# Minibinder variants against dihydroneopterin triphosphate 2'-epimerase

The target is bacterial dihydroneopterin triphosphate 2'-epimerase.

Target sequence: MNPATAVIRISNLRLRTFIGFNPDERTKQQDVVINVEIHHELRPAALHDDVSGALDYKAISKAIIRHVEQGRFLLLEKLTHDLIGICSRDPAVLQARVTVDKPHALRFADSVSITLEYQAQSARASHEVHHDNHPRPLSQAS

Starting binder sequence: GPTDEEAEKMYDKMADIMKKKFTAPGLTAETYEENFASLRLFQKYYNAKEWDLAEEVFKAAKASQ

Here is the predicted structure of the unmutated complex.
């Protein structure tokens, strides 16, 4: 039986940053649209209306905003990788999914996007212990 | 350390190198991961103003073209 879980969604967070390899992309900020879905364990304190047991989604949102607005990025995958790391710092996080849209990156399309997912090893402990014996060197956010 | 102008030029040259590497025809998953690791390391050192280390990563990326 899995522990009690909840899902936090941050929907369509629109921020501005430098993103892309081209010279004008390095000097003019563009919109990016960020969607976050975090599956997290409900701690017993949260079930008793104690805020110390709740996942601090405001801190996660502030960290995302600060990172994106204060940074400069070349590869959309790298930006998304950074955000997955921010969203998965708390050990209560079981899974995280981050999508970053770059609007107008492709003519005739609304956007081009990258989605990355994180799954904590603790998310599997209550069901079984069978895992990959061939870990991949580059995978998840740090 | 470098002047602000010199640091910006290194960033711009690295951006041009990475654009070529990530858009190269026939890019394999292995080469993609190598390029990604190189970019991560460069941006880490550059943002931390670890100029000698950023330059080492830049020179390695340039030599592998």
């Amino acid at each position: 039986m899995n522990p009690a879980t909840a899902v936090i969604r941050i929907s369509n967070l629109r921020l501005r940053t430098f993103i892309g390899f081209n010279p004008d992309e390095r000097t003019k900020q563009q919109d990016v649209v960020i969607n976050v879905e975090i599956h997290h364990e409900l701690r017993p304190a949260a079930l008793h209306d104690d805020v110390s047991g709740a996942l601090d989604y405001k801190a996660i949102s502030k960290a995302i905003i600060r990172h994106v607005e204060q940074g400069r990025f070349l590869l959309l995958e790298k930006l998304t990788h950074d955000l997955i790391g921010i969203c998965s710092r708390d050990p209560a996080v079981l899974q995280a999914r981050v999508t970053v849209d770059k609007p107008h990156a492709l003519r005739f399309a609304d956007s081009v996007s990258i989605t990355l997912e994180y799954q904590a090893q603790s998310a599997r402990a209550s069901h079984e212990v069978h895992h990959d014996n061939h870990p991949r060197p580059l995978s998840q956010a740090s | 350390g470098p002047t602000d102008e010199e640091a910006e030029k290194m960033y711009d040259k690295m951006a041009d190198i990475m654009k070529k590497k990530f858009t190269a025809p026939g890019l394999t998953a292995e080469t993609y991961e190598e390029n990604f690791a190189s970019l991560r390391l460069f941006q880490k050192y550059y943002n931390a103003k670890e100029w000698d280390l950023a330059e080492e990563v830049f020179k390695a990326a340039k030599a592998s073209q």

Nothing here has been measured: every structure and every effect on binding is a computed prediction.

## The two helices, from target R26 to H81

The first design is D12T+K19R, both in the binder's first helix. D12 forms a salt bridge with target R26, while K19 lies against target F21 and hydrogen bonds to target N22. The predicted binding outlook is negative compared with the start. The variant cannot be placed reliably on the target, so its contacts are unknown. Threonine removes a charge and arginine brings a broader tip, and either could be responsible.

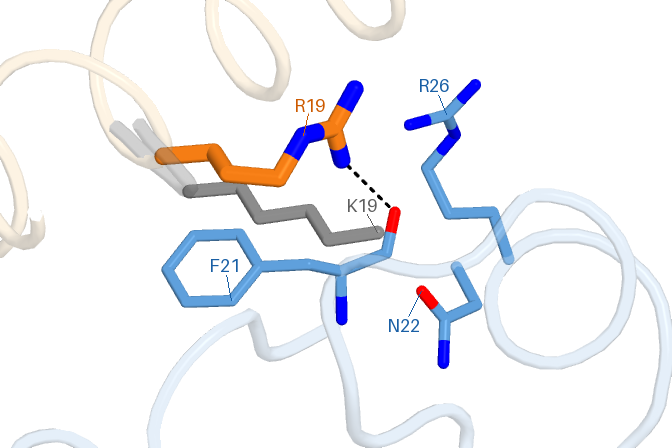
K19R beside target F21, N22 and R26, with the old side chain in gray, the new one in orange and target residues in blue. Dashes in these pictures mark polar contacts in a single prediction; the discussion ignores those that don't recur across predictions.

D12E+F36L lengthens the acid paired with target R26 and replaces a second-helix ring that contacts target L75, E77, K78 and H81. As a variant of the starting design, it is predicted to be a weaker binder. No dependable complex emerges. Glutamate keeps the charge, whereas leucine probably covers less of that broad patch, but the two effects cannot be separated.

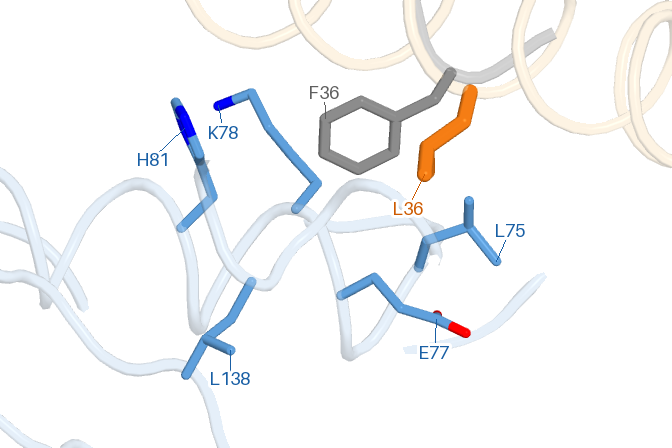
F36L with target L75, E77, K78 and H81.

Y32K replaces a second-helix tyrosine that only grazes target L75 and E77. For binding, the replacement is predicted to be detrimental. The binder's position becomes uncertain, even though a lysine might have paired with target E77. The faint original contacts do not explain this; the ring may help support the binder's own fold.

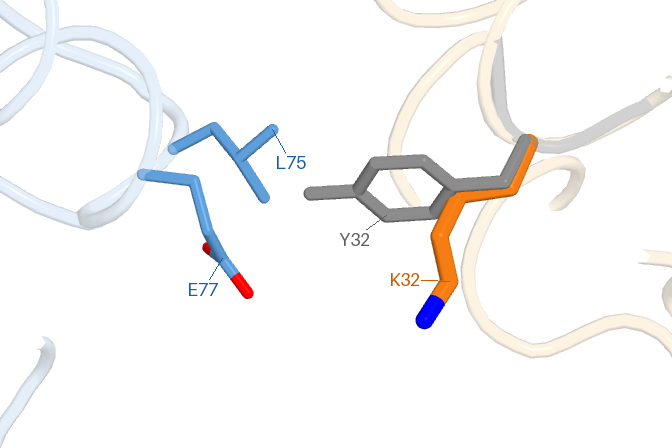
Y32K laid onto the earlier design's pose, near target L75 and E77.

Y11F+D12E removes the hydroxyl from a ring resting against target R72 and L74, and again lengthens the partner of target R26. The pair is a predicted loss for binding, leaving the start as the best design so far. Without a trustworthy bound arrangement, the cause could be the missing hydroxyl, the longer acid or both.

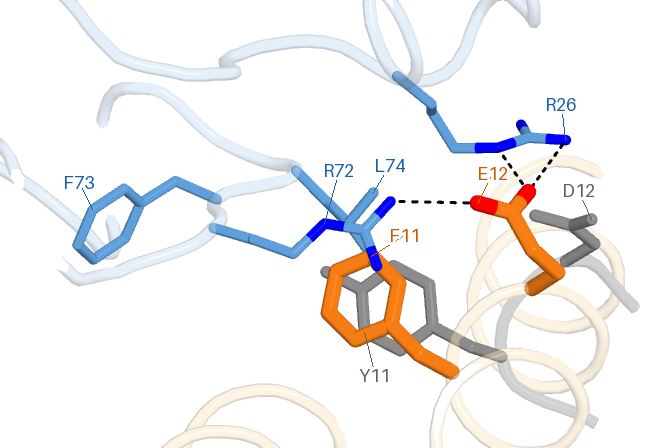
Y11F+D12E with target R26, R72, F73 and L74.

## The edge beside target R72

Y46F takes the hydroxyl off a second-helix tyrosine that has no consistent contact with the target. Judged against the best design so far, this variant's predicted hold is much firmer. F46 brushes target R72, too light a contact to explain so large a change. The more hydrophobic ring may settle better against the binder itself and steady its binding face. Y46F is carried forward.

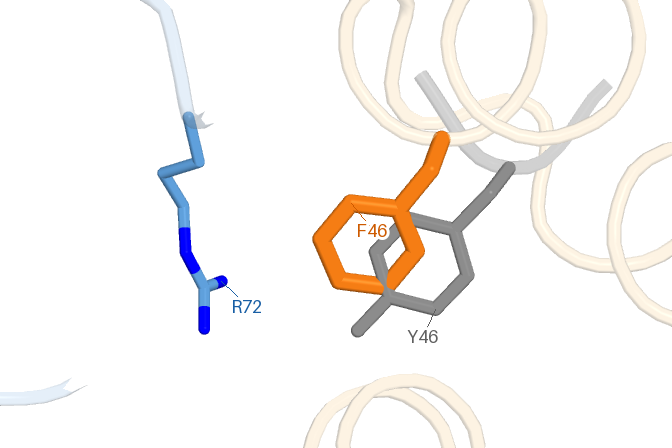
Y46F next to target R72.

N47Y changes the neighboring binder residue, an asparagine in light contact with target R72. The computed binding outlook is strongly negative relative to the Y46F design. The binder no longer has a well-defined placement, plausibly because a bulky ring does not fit where the small amide sits.

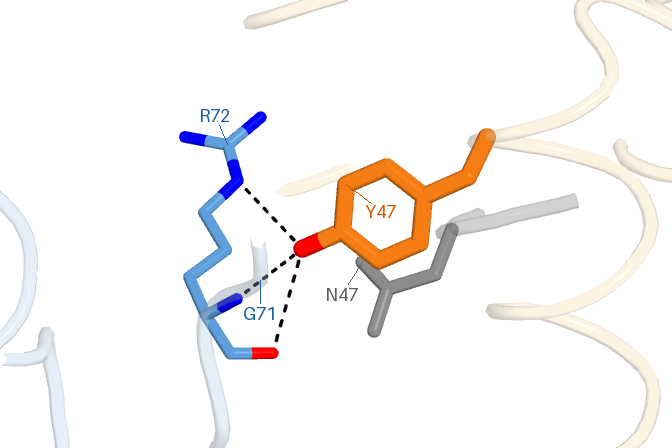
N47Y with target G71 and R72.

## Around target F21

K19L replaces the lysine that lies along target F21 and hydrogen bonds to target N22. The variant is expected to be a much weaker binder than the best design so far, and it yields no reliable complex. Lysine offers a hydrocarbon stem to the ring and a polar tip to the amide, and the shorter, branched leucine cannot do both. Arginine could in principle, but its earlier pairing with D12T leaves that unresolved.

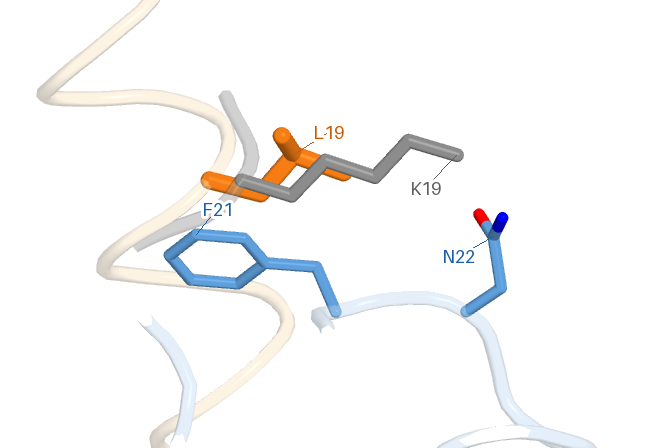
K19L with target F21 and N22.

M18L alters another binder residue in contact with target F21. For binding, it is modelled as detrimental. L18 still meets that ring, while binder L39 leaves target L74 for target F21 and K78, and binder Q43 gains contact with target L74. The branched side chain seems to rearrange a hydrophobic cluster that flexible methionine fits better, so added contacts need not mean a better interface.

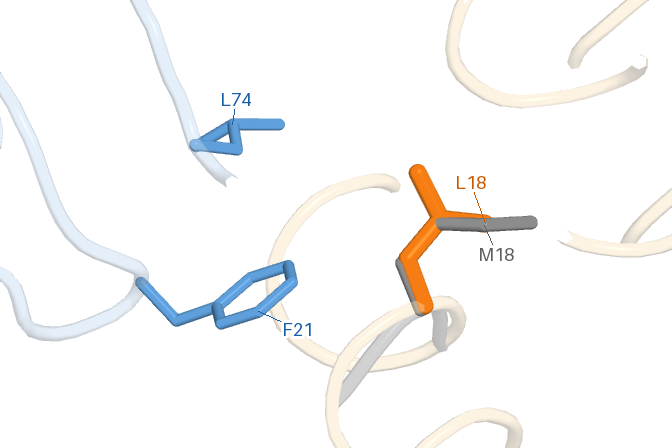
M18L near target F21 and L74, with the old binder laid onto the new pose.

Y11F+M18S changes the tyrosine, which in the best design so far touches target R26, R72 and L74, together with the methionine on target F21. The combination is a large predicted loss for binding. Its bound position is unresolved. Small, polar serine would be poor cover for a phenyl ring, though Y11F may share the blame.

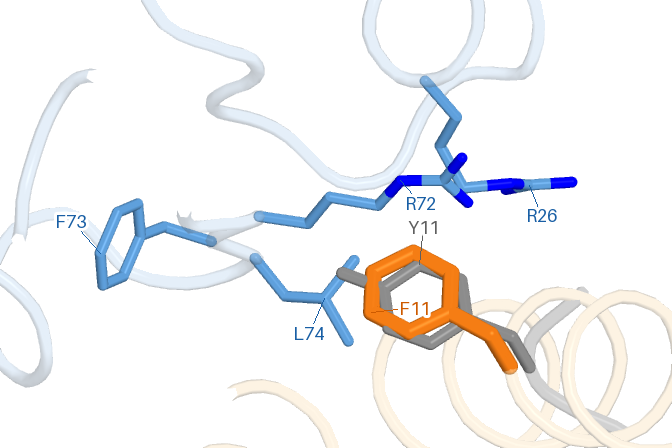
Y11F with target R26, R72, F73 and L74.

## Target R26 and the stretch from R72 to H81

F36Y adds a hydroxyl to the ring seated among target L75, E77, K78 and H81. Against the best design so far, its modelled hold is far looser. No credible docking remains to inspect. The site may be too snug for the hydroxyl, or may bury it without a suitable hydrogen-bond partner.

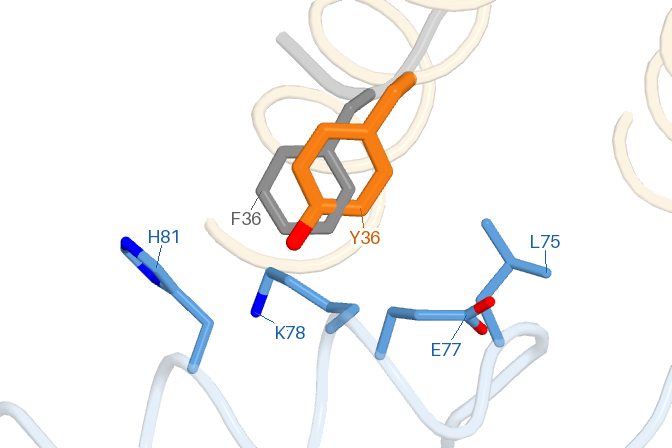
F36Y with target L75, E77, K78 and H81.

D12A removes the acid that leans on target R26 and forms a salt bridge with it. The predicted binding outlook is neutral. A12 hardly reaches the arginine, and binder D16 loses its own salt bridge to it as well. These charge pairs may contribute little, or alanine's preference for helices may offset their loss. The best design so far keeps D12.

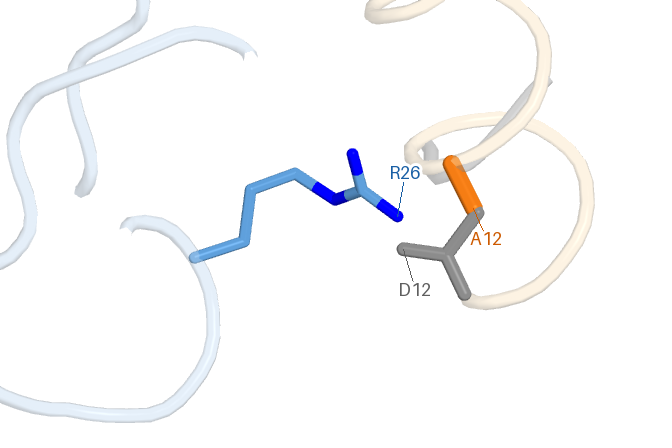
D12A beside target R26.

Y11F+Q43M changes the tyrosine against target R26, R72 and L74, plus a glutamine that hydrogen bonds to the backbone of target R72 and touches target K78. This variant is predicted to bind much more weakly than the best design so far. F11 keeps the same neighbors, and M43 keeps the contact with target K78 but loses the hydrogen bond. Elsewhere, binder F22 reaches target F21 and binder Y32 hydrogen bonds to target E77. Losing the hydroxyl or the amide could explain the result; every design containing Y11F has fared poorly, though it never appears alone.

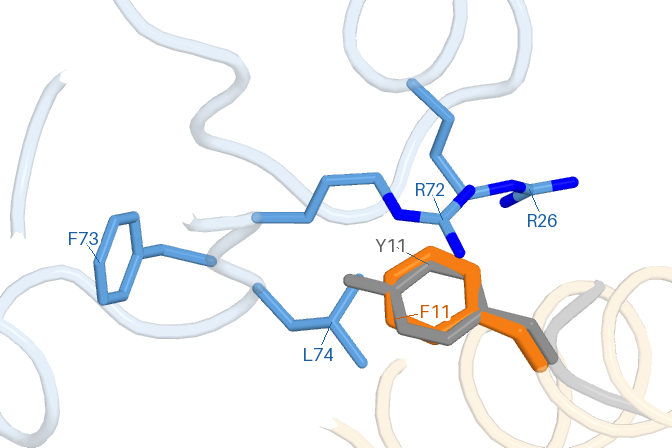
Y11F, from Y11F+Q43M, with target R26, R72, F73 and L74.

R40S shortens a second-helix arginine that lies against target K78 and H81. For binding, the replacement is predicted to be beneficial. S40 still touches target K78, and binder Q43 now nestles against target F73 and L74, adding a hydrogen bond to the latter's backbone. Removing a bulky positive side chain beside a lysine probably lets the helix sit more closely on the target loop. R40S joins Y46F in the best design so far.

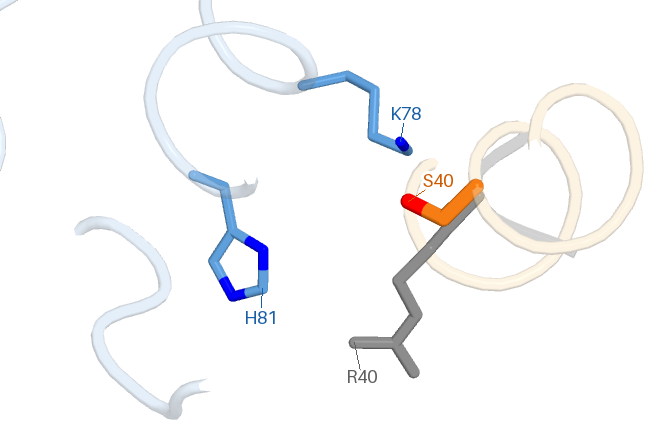
R40S with target K78 and H81.

Q43W replaces that glutamine, which now hydrogen bonds to the backbone of target R72 and L74 and contacts target F73 and L74. It is a large computed loss for binding. The variant finds no convincing position on the target. Tryptophan cannot reproduce the amide's bonding pattern and is probably too large for a site so near the target's backbone.

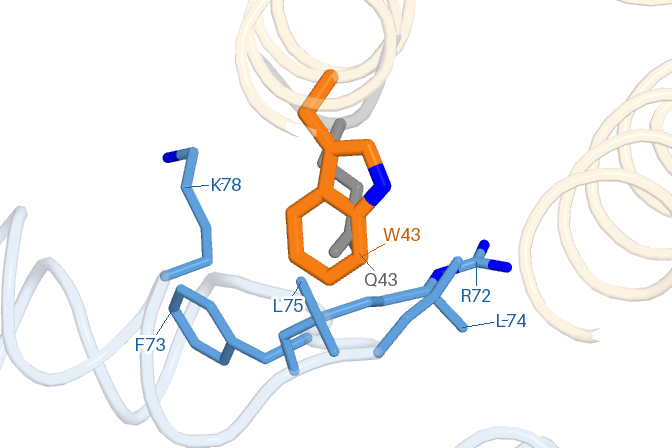
Q43W with target R72, F73, L74, L75 and K78.

D12Q+F36E neutralizes the salt-bridge partner of target R26 and puts an acid in place of the ring on target L75, E77, K78 and H81. Judged against the best design so far, the predicted hold is much looser. Q12 still touches target R26 and hydrogen bonds to it, although binder Y11 loses contact with that arginine. E36 gives up the ring's packing and sits near the equally negative target E77, which gains a hydrogen bond from binder Y32. Since position 12 tolerates alanine, lost packing and repulsion at position 36 are the likelier cause.

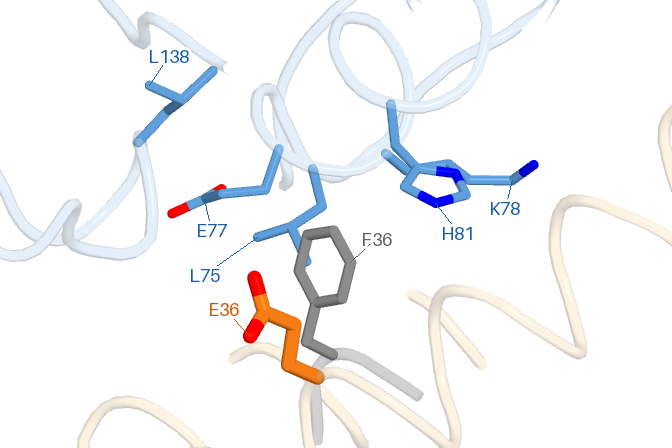
F36E with target L75, E77, K78 and H81.

Y11I swaps the ring spanning target R26, R72 and L74 for a branched aliphatic side chain. The modelled binding outlook is strongly negative. I11 retains only the contact with target L74. A flat aromatic ring can lie against arginines as well as leucine, and isoleucine appears to lack the reach and shape to do so.

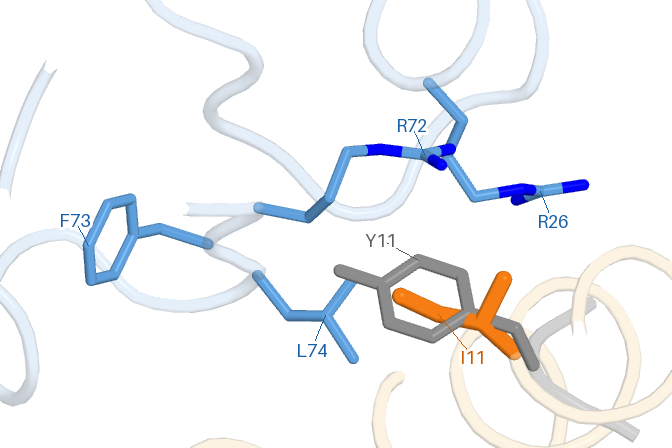
Y11I with target R26, R72, F73 and L74.

## The second helix beside target K78 and D82

Q43M+K44D replaces the glutamine bonded to the backbone of target R72 and L74, along with a lysine that makes no lasting target contact. As a variant of the best design so far, it is predicted to be a stronger binder. M43 forgoes the hydrogen bonds but stays against target F73 and L74. D44 forms a salt bridge with target K78, despite lying near the negative target D82, and binder S40 now hydrogen bonds to that lysine through both backbone and side chain. The charge reversal plausibly draws target K78 into a polar cradle, though this design alone cannot divide the credit. Both replacements are carried forward.

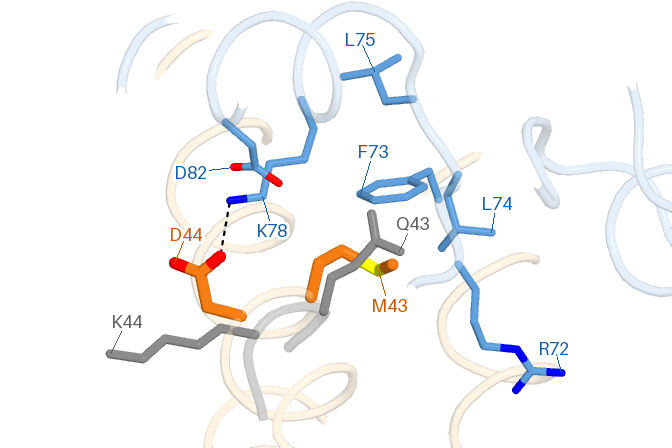
Q43M+K44D with target R72, F73, L74, L75, K78 and D82.

D44Q puts a longer, neutral amide in place of the acid that pairs with target K78 and sits near target D82. It is a large predicted loss for binding. Q44 makes no persistent contact, binder S40 loses its hydrogen bonds to target K78, and binder M43 slips off target F73. With methionine at position 43, the aspartate appears to organize this whole region, and its attraction to the lysine seems to outweigh any repulsion from target D82.

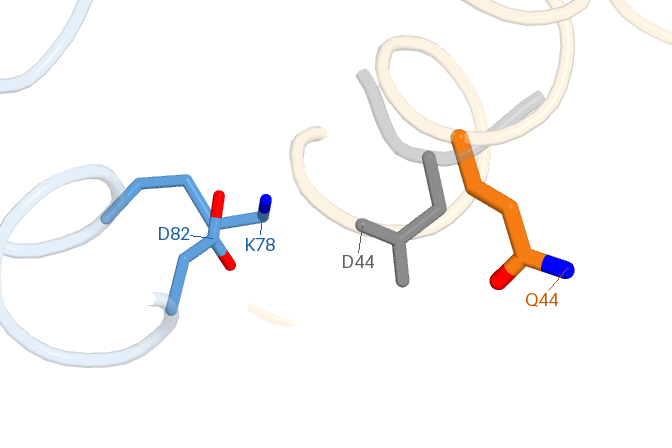
D44Q with target K78 and D82.

## The interface as a whole

The best design overall is R40S+Q43M+K44D+Y46F. It is predicted to bind far better than the start, and its interface is modelled with confidence.

Final binder sequence: GPTDEEAEKMYDKMADIMKKKFTAPGLTAETYEENFASLSLFMDYFNAKEWDLAEEVFKAAKASQ

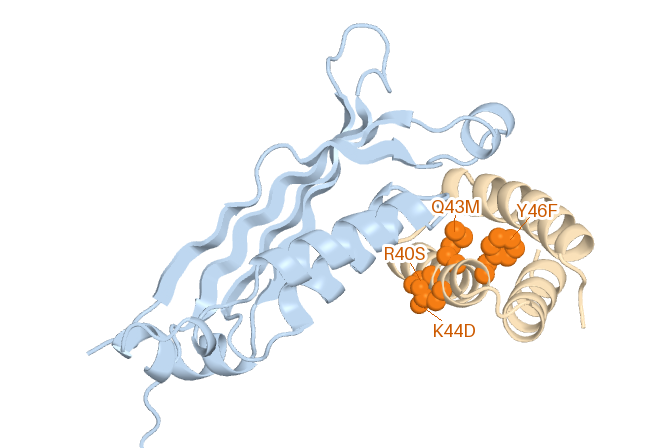
The whole final complex, with the target in pale blue, the binder in pale orange and side chains that differ from the start as orange spheres.

The predictions favor a binder that covers target F21, L74 and L75 with closely fitted hydrophobic groups. On the first helix, that means tyrosine at 11 across target R26, R72 and L74, methionine at 18 on target F21, and lysine at 19 reaching both target F21 and N22. Binder A15 and F22, with L39 from the second helix, complete the cover of the two leucines. Binder E8 and D12 pair with target R72 and R26 respectively, although the charge at 12 appears dispensable.

On the second helix, the predictions favor phenylalanine at both 36 and 46, and a small polar residue at 40 with an aspartate at 44 to receive target K78. Position 43 accommodates glutamine, or methionine in the company of S40 and D44, with no evidence that methionine is better in itself. Binder N47 suits the edge, where it touches target G71 and hydrogen bonds to the backbone of target R72.

The predictions argue against bulky rings at binder positions 43 and 47, a hydroxyl on the ring at 36 or 46, and probably an acid at 36. They also disfavor branched aliphatic replacements at 11, 18 and 19, lysine in place of Y32, and a long positive side chain at 40 facing target K78.